# Comparing minibinder variants against a TerB family protein

The target is a TerB family tellurite resistance protein from Planctomycetia.

Target sequence: MADWQRLAKDLVLIDGMVGERETEILRRAFLADGVINRTEAEFLIDLRNSAPKAVVRFHTFVFEVVKKMMLADGDLTAAEAGWLERFILRDGRVDELERTFLRELKAAARRTSPEFNALVAKYAG

Starting minibinder: SLSNEEFIAKADKILKYHRKNPNERKPTDKAYKALAIAKADPGYYDTFLLETFEIFLKFKRELAAQ

Co-folded model of the target and the binder:
Amino acid sequence: MADWQRLAKDLVLIDGMVGERETEILRRAFLADGVINRTEAEFLIDLRNSAPKAVVRFHTFVFEVVKKMMLADGDLTAAEAGWLERFILRDGRVDELERTFLRELKAAARRTSPEFNALVAKYAG
Amino acid sequence: SLSNEEFIAKADKILKYHRKNPNERKPTDKAYKALAIAKADPGYYDTFLLETFEIFLKFKRELAAQ
């Protein structure tokens, strides 16, 4: 997993940021068959967490990917709430983009745990 | 933003670095071929990145299927 991922990440960040052009290319490459698997989502999340700069459209793209992944086959469990806080909300530094993402995820979910509801209240509430 | 010359120089440097790793040599060599194609195309930046990611995604999916 890590071998070629580092090469790909370096190439996306060739000028130090994930810009509009890079975002569109990533969307075309990763959404070609309409479904993103977990390994692909993990690459995009790592890229978001590693990039020194990124445009808003890149962040919302990653949020759309995470939302689709979490809503497709699972409830929003306590484990998923912990995972979201650690990897998506990054040290609890949350601005309006993350708040909007959390609200949309809660609104779209069929079943949520008390832990997920508490997470949304903590950061978006 | 990067000039054409700056982009090509940085891409070459990145590929040289990663080519030294045996586990990255095949995808790096394919990325070199994509870079050569992109140099001849007015949209070389987009073409290079898109083909590079498609190559990596194909390898990743093939490994996951095993």

Nothing here has been assayed: every structure and every effect on binding is a model's prediction.

## Round 1

Q: The binder takes histidine in place of Leu2 (opening loop), valine in place of Lys10 (helix 1) and phenylalanine in place of Thr28 (helix 2). Leu2 rests on target Ile14 and Asp15, Lys10 meets target Ile14, and Thr28 grazes target Leu7. Is binding tightened or loosened?

A: Greatly loosened, the model predicts, so the starting design remains the parent sequence. No reliable complex emerges, and no single change can be blamed.

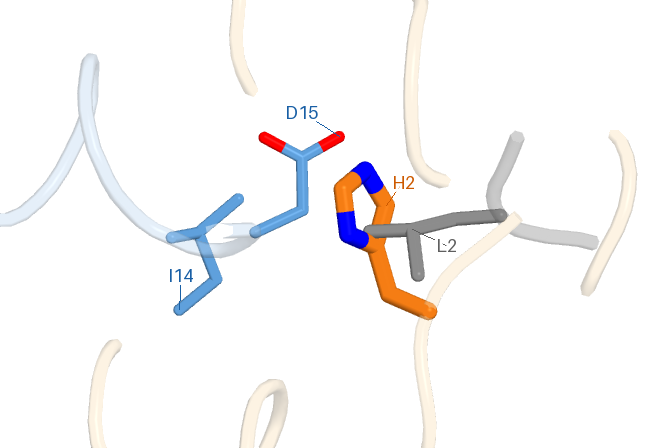
Histidine (orange) in place of binder Leu2 (gray), with target Ile14 and Asp15 (blue). Dashes in these pictures mark polar contacts in a single prediction; the description keeps to bonds found in a majority of the models.

## Round 2

Q: Binder Glu24, in helix 2, touches target Asp3 and forms a salt bridge with target Arg6. Any binding benefit from methionine in its place?

A: Yes, a predicted benefit, and this becomes the parent sequence. Methionine gives up the bridge but lies against target Asp3, Trp4 and Leu7. Elsewhere, binder Asn21 and Tyr45 gain hydrogen bonds to target Asp3 and Arg21, respectively. Covering nonpolar surface probably outweighs the lost charge pair.

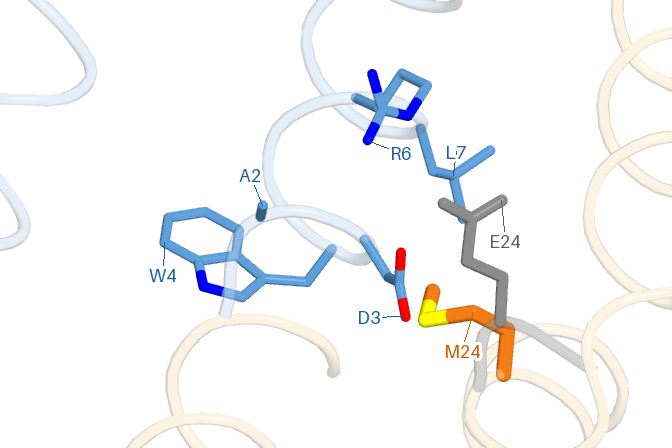
Methionine in place of binder Glu24, with target Asp3, Trp4, Arg6 and Leu7.

## Round 3

Q: Binder Phe56, in helix 3, leans on target Leu7. Would tyrosine in its place make a stronger or weaker candidate?

A: Weaker, by prediction, and the change is dropped. Tyrosine meets target Trp4 and Gln5 instead of Leu7. Its hydroxyl may suit this largely nonpolar patch poorly.

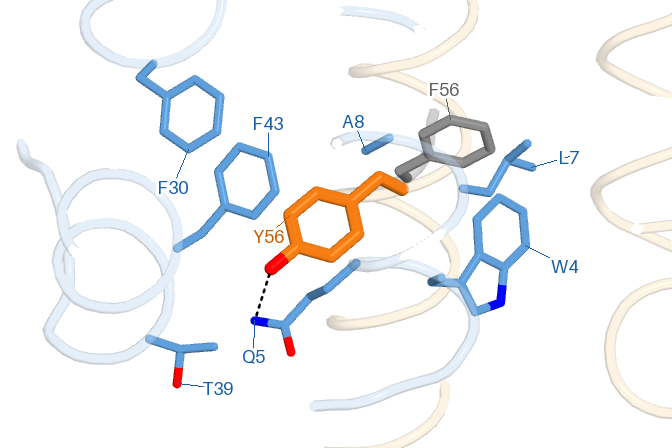
Tyrosine in place of binder Phe56, with target Trp4, Gln5 and Leu7.

## Round 4

Q: Binder His18, in helix 1, touches target Arg6 and Leu7 and hydrogen-bonds to target Asp10. How is binding affected by lysine in its place?

A: Very negatively, in the prediction, so histidine stays. The model finds no dependable binding position. Although lysine could pair with aspartate, it probably cannot reproduce the ring's fit and hydrogen-bond geometry.

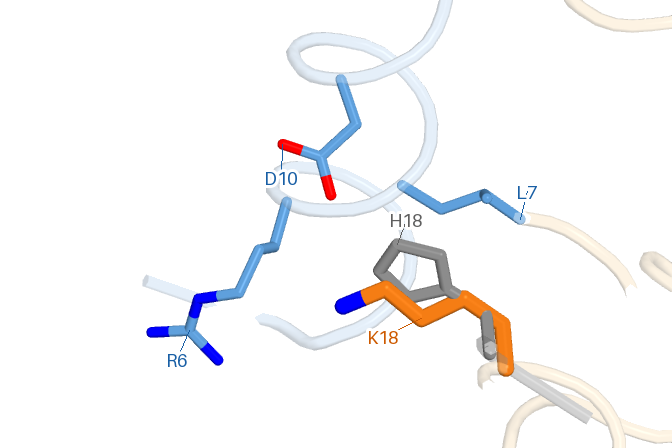
Lysine in place of binder His18, with target Arg6, Leu7 and Asp10.

## Round 5

Q: Binder Arg61, in helix 3, forms salt bridges with target Asp33 and Glu40. Predict the consequence of glutamine in its place for target engagement.

A: Probably no change in modelled engagement, and the parent sequence stands. Glutamine makes no lasting contact, suggesting that these bridges add little, perhaps because water competes for the charges.

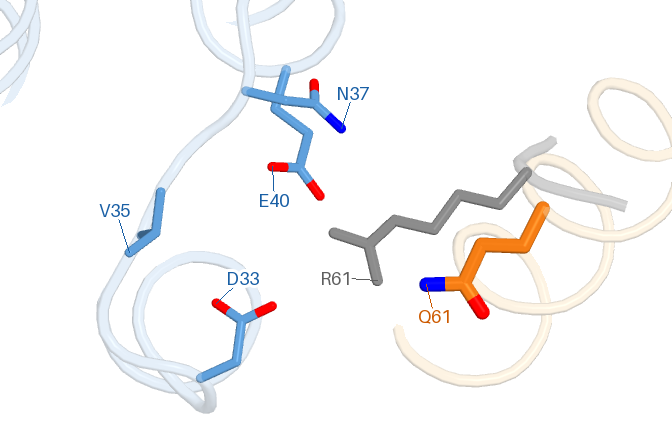
Glutamine in place of binder Arg61, with target Asp33 and Glu40.

## Round 6

Q: The binder takes methionine in place of Phe7 (helix 1), tryptophan in place of Phe53 and tyrosine in place of Leu57 (both helix 3). Phe7 touches target Ile14, and Leu57 meets target Phe30 and Glu40. Phe53 occupies a pocket of target Ala8, Val12, Ile25, Leu26 and Ala29. Is binding tightened or loosened?

A: Neither, by prediction, and nothing is kept. Tryptophan reaches target Trp4, Phe30 and Phe43 but leaves Val12, while tyrosine loses target Phe30. Gains and losses may cancel.

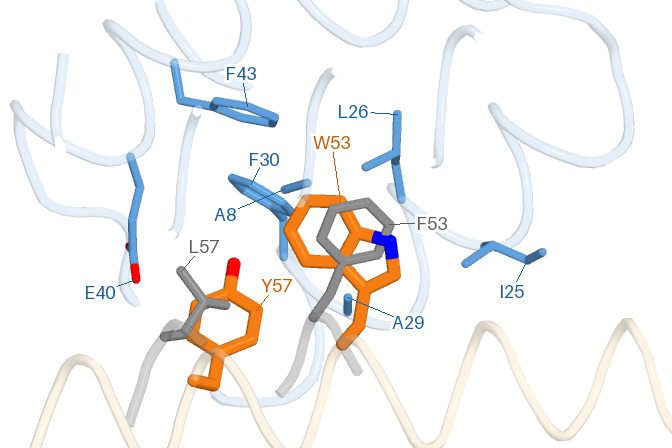
Tryptophan and tyrosine in place of binder Phe53 and Leu57, with target Leu26, Phe30 and Glu40.

## Round 7

Q: Binder Lys60, in helix 3, lies against target Trp4 and Thr39. Any binding benefit from glutamine in its place?

A: No predicted benefit, no harm, and the parent sequence stands. Glutamine touches and hydrogen-bonds to target Trp4 but leaves Thr39, apparently an even trade.

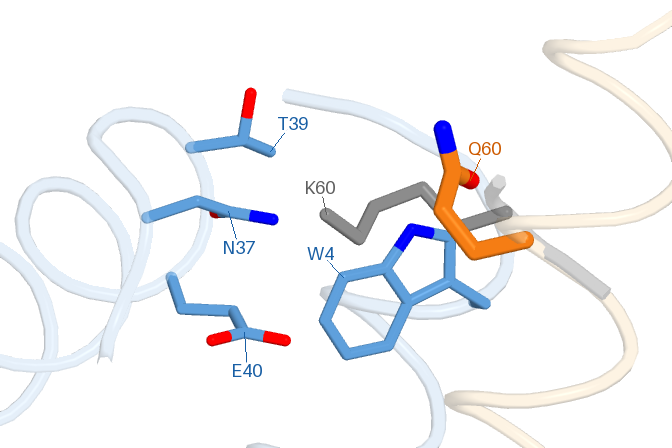
Glutamine in place of binder Lys60, with target Trp4, Thr39 and Glu40.

## Round 8

Q: The binder takes leucine in place of His18, tryptophan in place of Tyr45 and arginine in place of Thr52. His18 hydrogen-bonds to target Asp10; in helix 3, Tyr45 hydrogen-bonds to target Arg21 and Thr52 brushes target Leu11. Is this a stronger or weaker candidate?

A: Much weaker, as modelled, and it is set aside. No convincing complex forms. Losing His18 is a plausible cause given round 4, though the other changes may contribute.

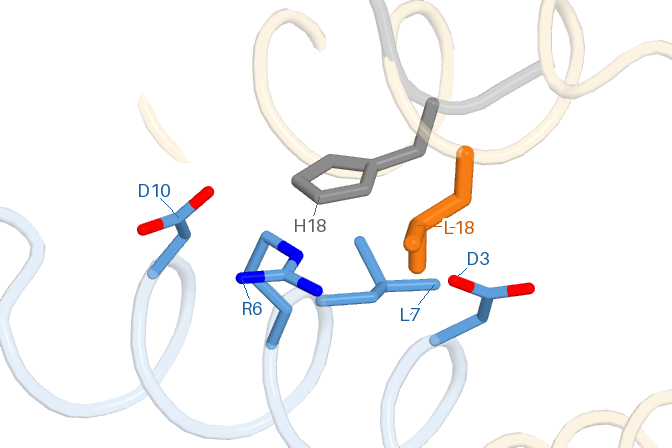
Leucine in place of binder His18, overlaid on the parent complex, with target Arg6, Leu7 and Asp10.

## Round 9

Q: The binder takes phenylalanine in place of Ser1 (opening loop), leucine in place of Ile14 (helix 1) and histidine in place of the pocket-filling Phe53. Ser1 grazes target Asp15, and binder Ile14 sits against target Asp10, Leu11 and Ile14. How is binding affected?

A: Very negatively, the model says, and the changes are discarded. The binder's placement becomes uncertain. Polar histidine may suit the oily pocket badly, but its effect is not isolated.

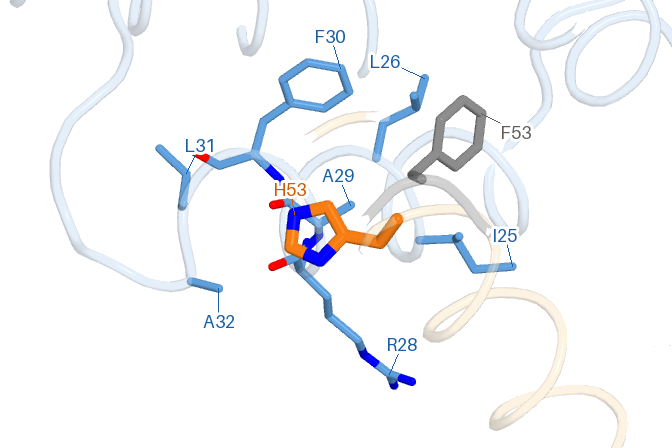
Histidine in place of binder Phe53, overlaid on the parent complex, with target Ile25, Leu26 and Ala29.

## Round 10

Q: Binder Leu2 touches target Ile14 and Asp15, His18 bonds to target Asp10, and Leu57 meets target Phe30 and Glu40. Predict the consequence of arginine in place of Leu2, valine in place of His18 and phenylalanine in place of Leu57.

A: Far weaker engagement is expected, so the parent sequence stays. No trustworthy arrangement appears. Valine cannot make histidine's hydrogen bond, which may be part of the cause.

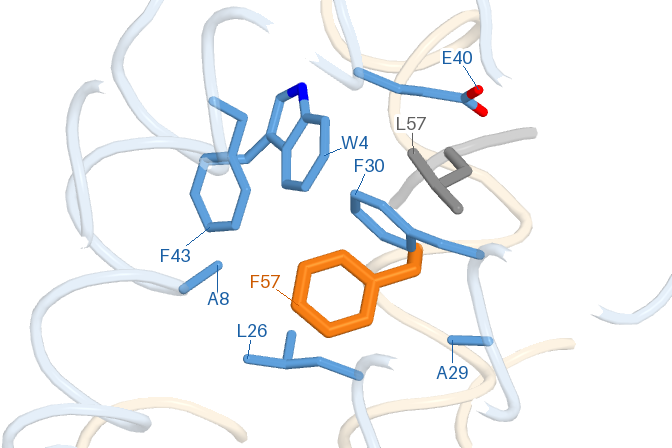
Phenylalanine in place of binder Leu57, with target Trp4, Phe30 and Glu40.

## Round 11

Q: Binder Leu50, in helix 3, rests on target Arg28 and Ala29. With valine in its place, is binding tightened or loosened?

A: Seemingly neither, in the model, and leucine stays. Valine touches target Ile25 instead, so one nonpolar contact may replace another.

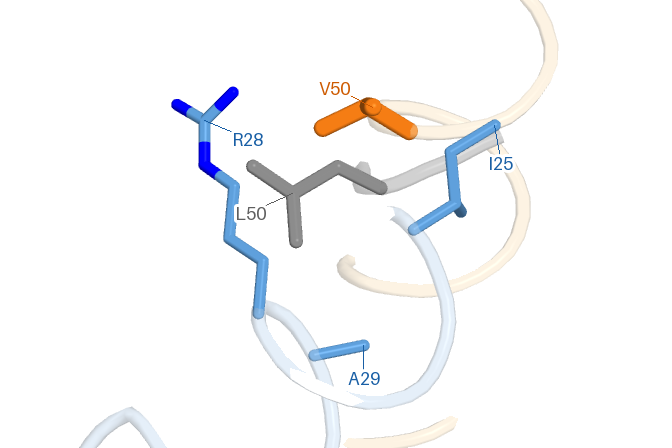
Valine in place of binder Leu50, with target Ile25, Arg28 and Ala29.

## Round 12

Q: Binder Lys10 touches target Ile14, loop residue Asn21 hydrogen-bonds to target Asp3, and Lys60 meets target Trp4 and Thr39. Any benefit from histidine in place of Lys10, serine in place of Asn21 and isoleucine in place of Lys60?

A: No benefit or harm is predicted, and none is carried forward. Histidine keeps target Ile14, and isoleucine keeps target Thr39. Serine lets go of target Asp3, but binder Asn23 takes over that bond, perhaps compensating.

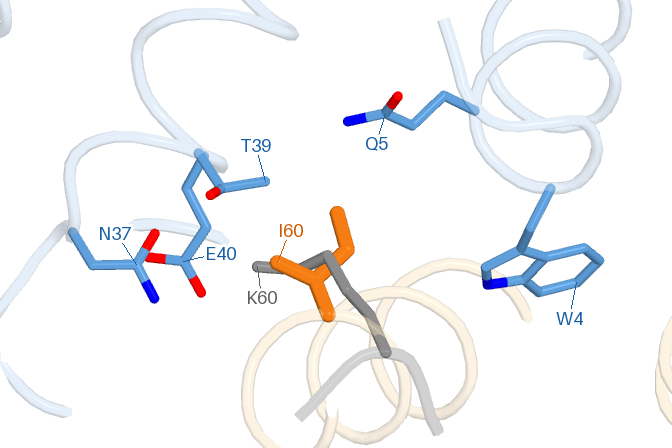
Isoleucine in place of binder Lys60, with target Trp4 and Thr39.

## Round 13

Q: Binder Met24 covers target Asp3, Trp4 and Leu7, Phe56 touches target Leu7, and Lys60 meets target Trp4 and Thr39. Would alanine in place of Met24, tyrosine in place of Phe56 and tryptophan in place of Lys60 make a stronger or weaker candidate?

A: Much weaker, by prediction, and it is dropped. Both new rings reach target Trp4, but alanine has no steady partner. Losing methionine's packing may compound the tyrosine penalty of round 3.

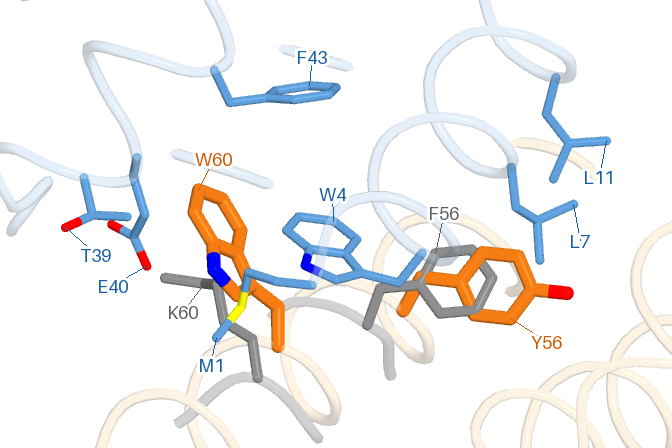
Tryptophan and tyrosine in place of binder Lys60 and Phe56, with target Trp4, Leu7, Thr39 and Phe43.

## Round 14

Q: Binder Met24 lies by target Trp4 and Leu7, Phe53 fills the pocket, and Leu57 touches target Phe30 and Glu40. How is binding affected by lysine in place of Met24, isoleucine in place of Phe53 and valine in place of Leu57?

A: Very negatively, as computed, so the parent sequence stands. The model cannot place the binder with confidence. Adding a charge while shrinking two nonpolar side chains may cost too much packing.

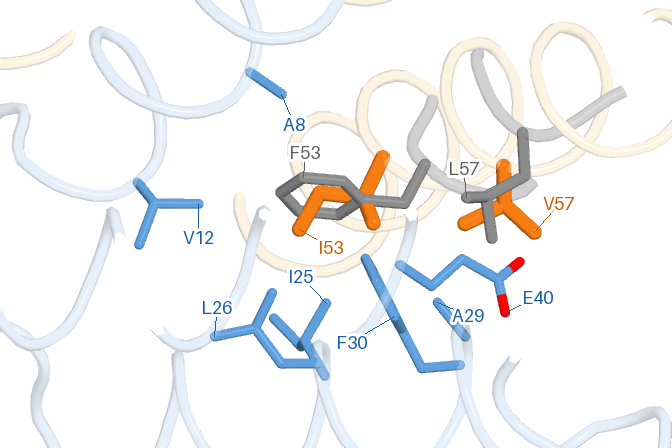
Isoleucine and valine in place of binder Phe53 and Leu57, with target Val12, Leu26 and Phe30.

## Round 15

Q: Binder Ile14 meets target Asp10, Leu11 and Ile14, Leu50 touches target Arg28 and Ala29, and Phe53 fills the pocket. Predict the consequence of methionine in place of binder Ile14 and threonine in place of both Leu50 and Phe53.

A: Far weaker engagement is predicted, and nothing is kept. The binder shifts, the new side chains make little or no contact, and binder Asp46 loses its salt bridge to target Arg21. Small, polar threonines probably cover this surface poorly, though methionine may share the blame.

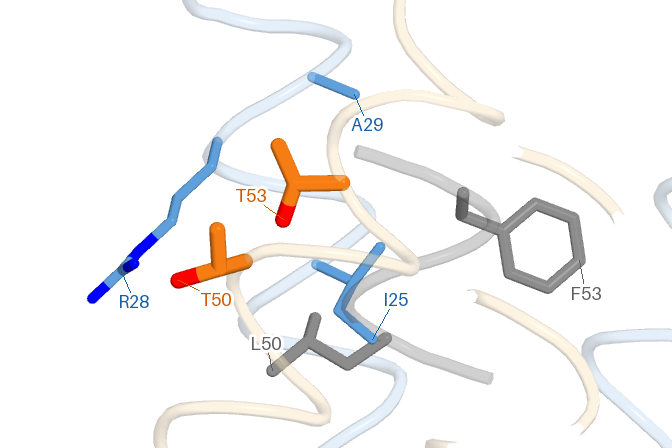
Threonines in place of binder Phe53 and Leu50, with the parent binder overlaid on the variant complex, beside target Ile25, Arg28 and Ala29.

## Round 16

Q: Binder Phe53 spans target Ala8, Val12, Ile25, Leu26 and Ala29. With valine in its place as the only change, is binding tightened or loosened?

A: Neither, the model suggests, and the parent sequence stays. Valine retains only target Leu26, while binder Phe56 moves from target Leu7 to Gln5 and Phe43. The contacts do not readily explain this tolerance, but a ring at position 53 seems unnecessary.

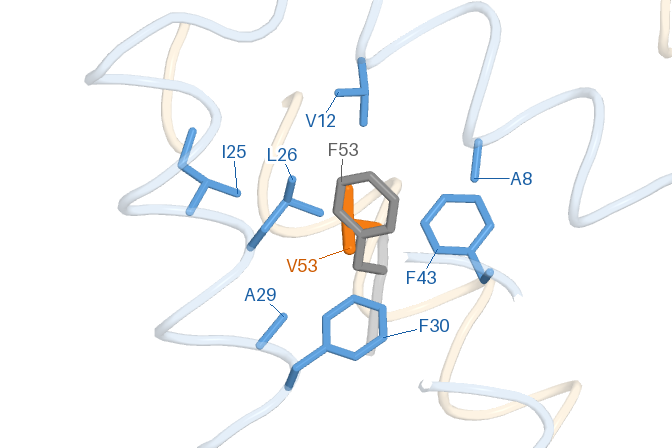
Valine in place of binder Phe53, with target Ala8, Val12, Leu26 and Ala29.

## Round 17

Q: Binder Lys10 lies against target Ile14. Any binding benefit from phenylalanine in its place?

A: None. It is a large predicted liability, so lysine stays. With no reliable complex, contacts offer no explanation. Since histidine is tolerated in round 12, this position may prefer a polar side chain.

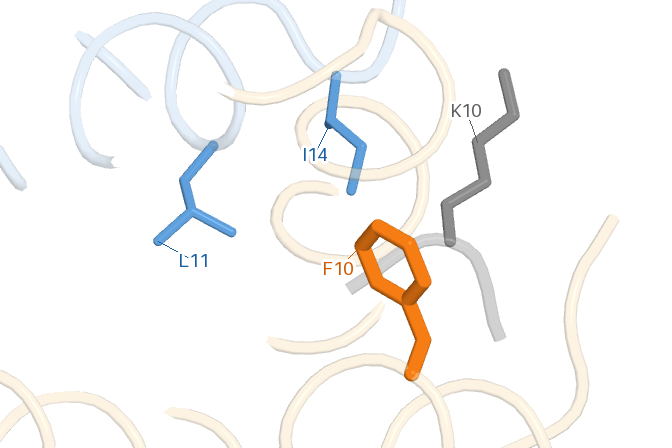
Phenylalanine in place of binder Lys10, overlaid on the parent complex, with target Leu11 and Ile14.

## Round 18

Q: Binder Phe53 fills the pocket, Phe56 touches target Leu7, and Lys60 meets target Trp4 and Thr39. Would leucine in place of both Phe53 and Phe56, with glutamine in place of Lys60, make a stronger or weaker candidate?

A: Much stronger, by prediction, and this becomes the parent sequence. Leu53 contacts target Ala8, Val12, Leu26 and Ala29, and Leu56 spans target Trp4, Leu7 and Ala8. Gln60 touches target Trp4 and hydrogen-bonds to target Glu40. Binder Phe48 and Leu49 now reach target Leu11, and binder Leu57 reaches target Trp4. The leucines may let helix 3 settle more snugly, but the credit belongs to the combination; glutamine alone is neutral in round 7.

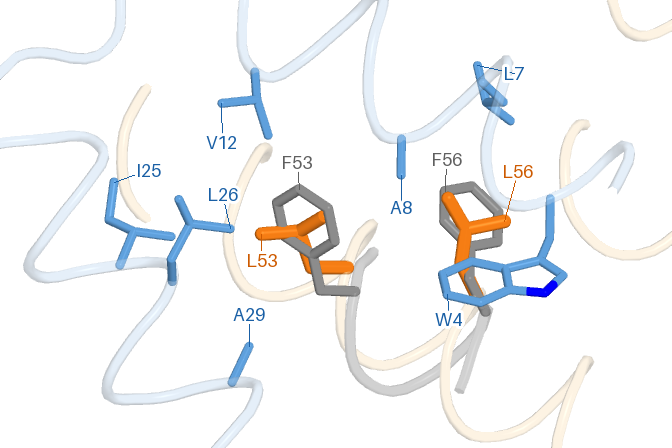
Leucines in place of binder Phe53 and Phe56, with target Trp4, Leu7, Ala8, Val12 and Leu26.

## Round 19

Q: Binder Leu2 touches target Asp15; in helix 1, Lys10 rests on target Ile14 and Ala11 just brushes it. How is binding affected by phenylalanine in place of Leu2, leucine in place of Lys10 and arginine in place of Ala11?

A: Very negatively, in the prediction, and the changes are dropped. No dependable complex emerges. Arginine may crowd the interface, and position 10 again loses its polarity, but the effects cannot be separated.

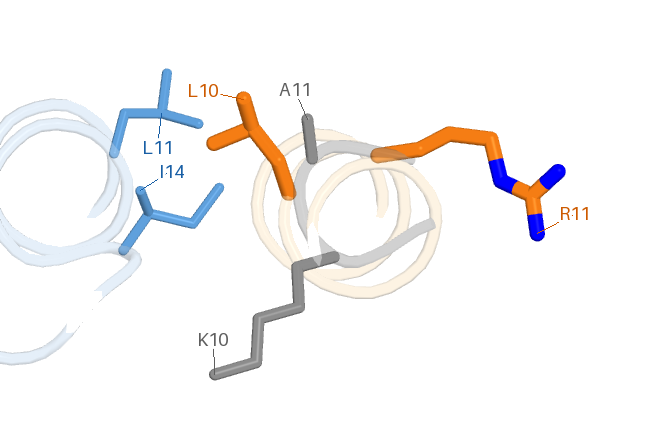
Leucine and arginine in place of binder Lys10 and Ala11, overlaid on the parent complex, with target Leu11 and Ile14.

## What the predictions favor

The best design comes from round 18, with a confidently modelled interface and far better predicted binding than the start. It carries methionine in place of Glu24, leucine in place of both Phe53 and Phe56, and glutamine in place of Lys60.

Final sequence: SLSNEEFIAKADKILKYHRKNPNMRKPTDKAYKALAIAKADPGYYDTFLLETLEILLKFQRELAAQ

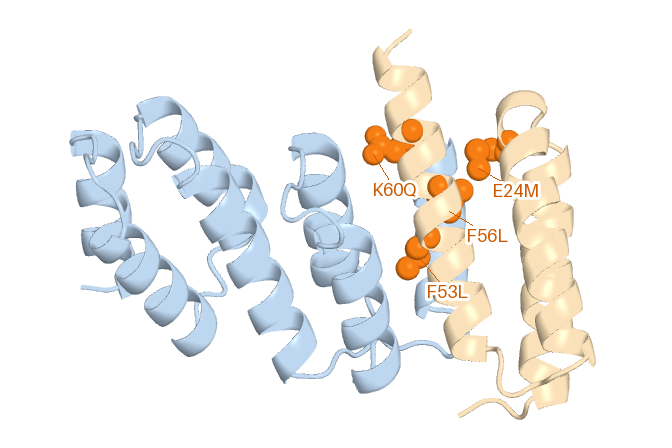
The final complex, with the target pale blue, the binder pale orange and side chains that differ from the start as orange spheres.

The predictions favor a nonpolar face on binder helix 3, where leucines 49, 50, 53, 56 and 57 cover the target's helices around Trp4, Ala8, Leu11, Ile25 and Ala29. Fit appears to matter more than bulk, since position 53 accepts several nonpolar sizes. Binder Met24 extends this surface over target Trp4 and Leu7, and binder Ile14 covers target Leu11 and Ile14.

Among the binder's polar positions, the predictions favor histidine at 18, bonded to target Asp10, and a polar residue such as lysine at 10. Binder Asp46 pairs with target Arg21, though it is never varied. Positions 60 and 61 are more forgiving, each accepting glutamine.

The changes to avoid on their own evidence are lysine at binder position 18, phenylalanine at 10 and, less severely, tyrosine at 56. Polar residues at 53 and alanine or lysine at 24 also look unfavorable, although they appear only alongside other changes.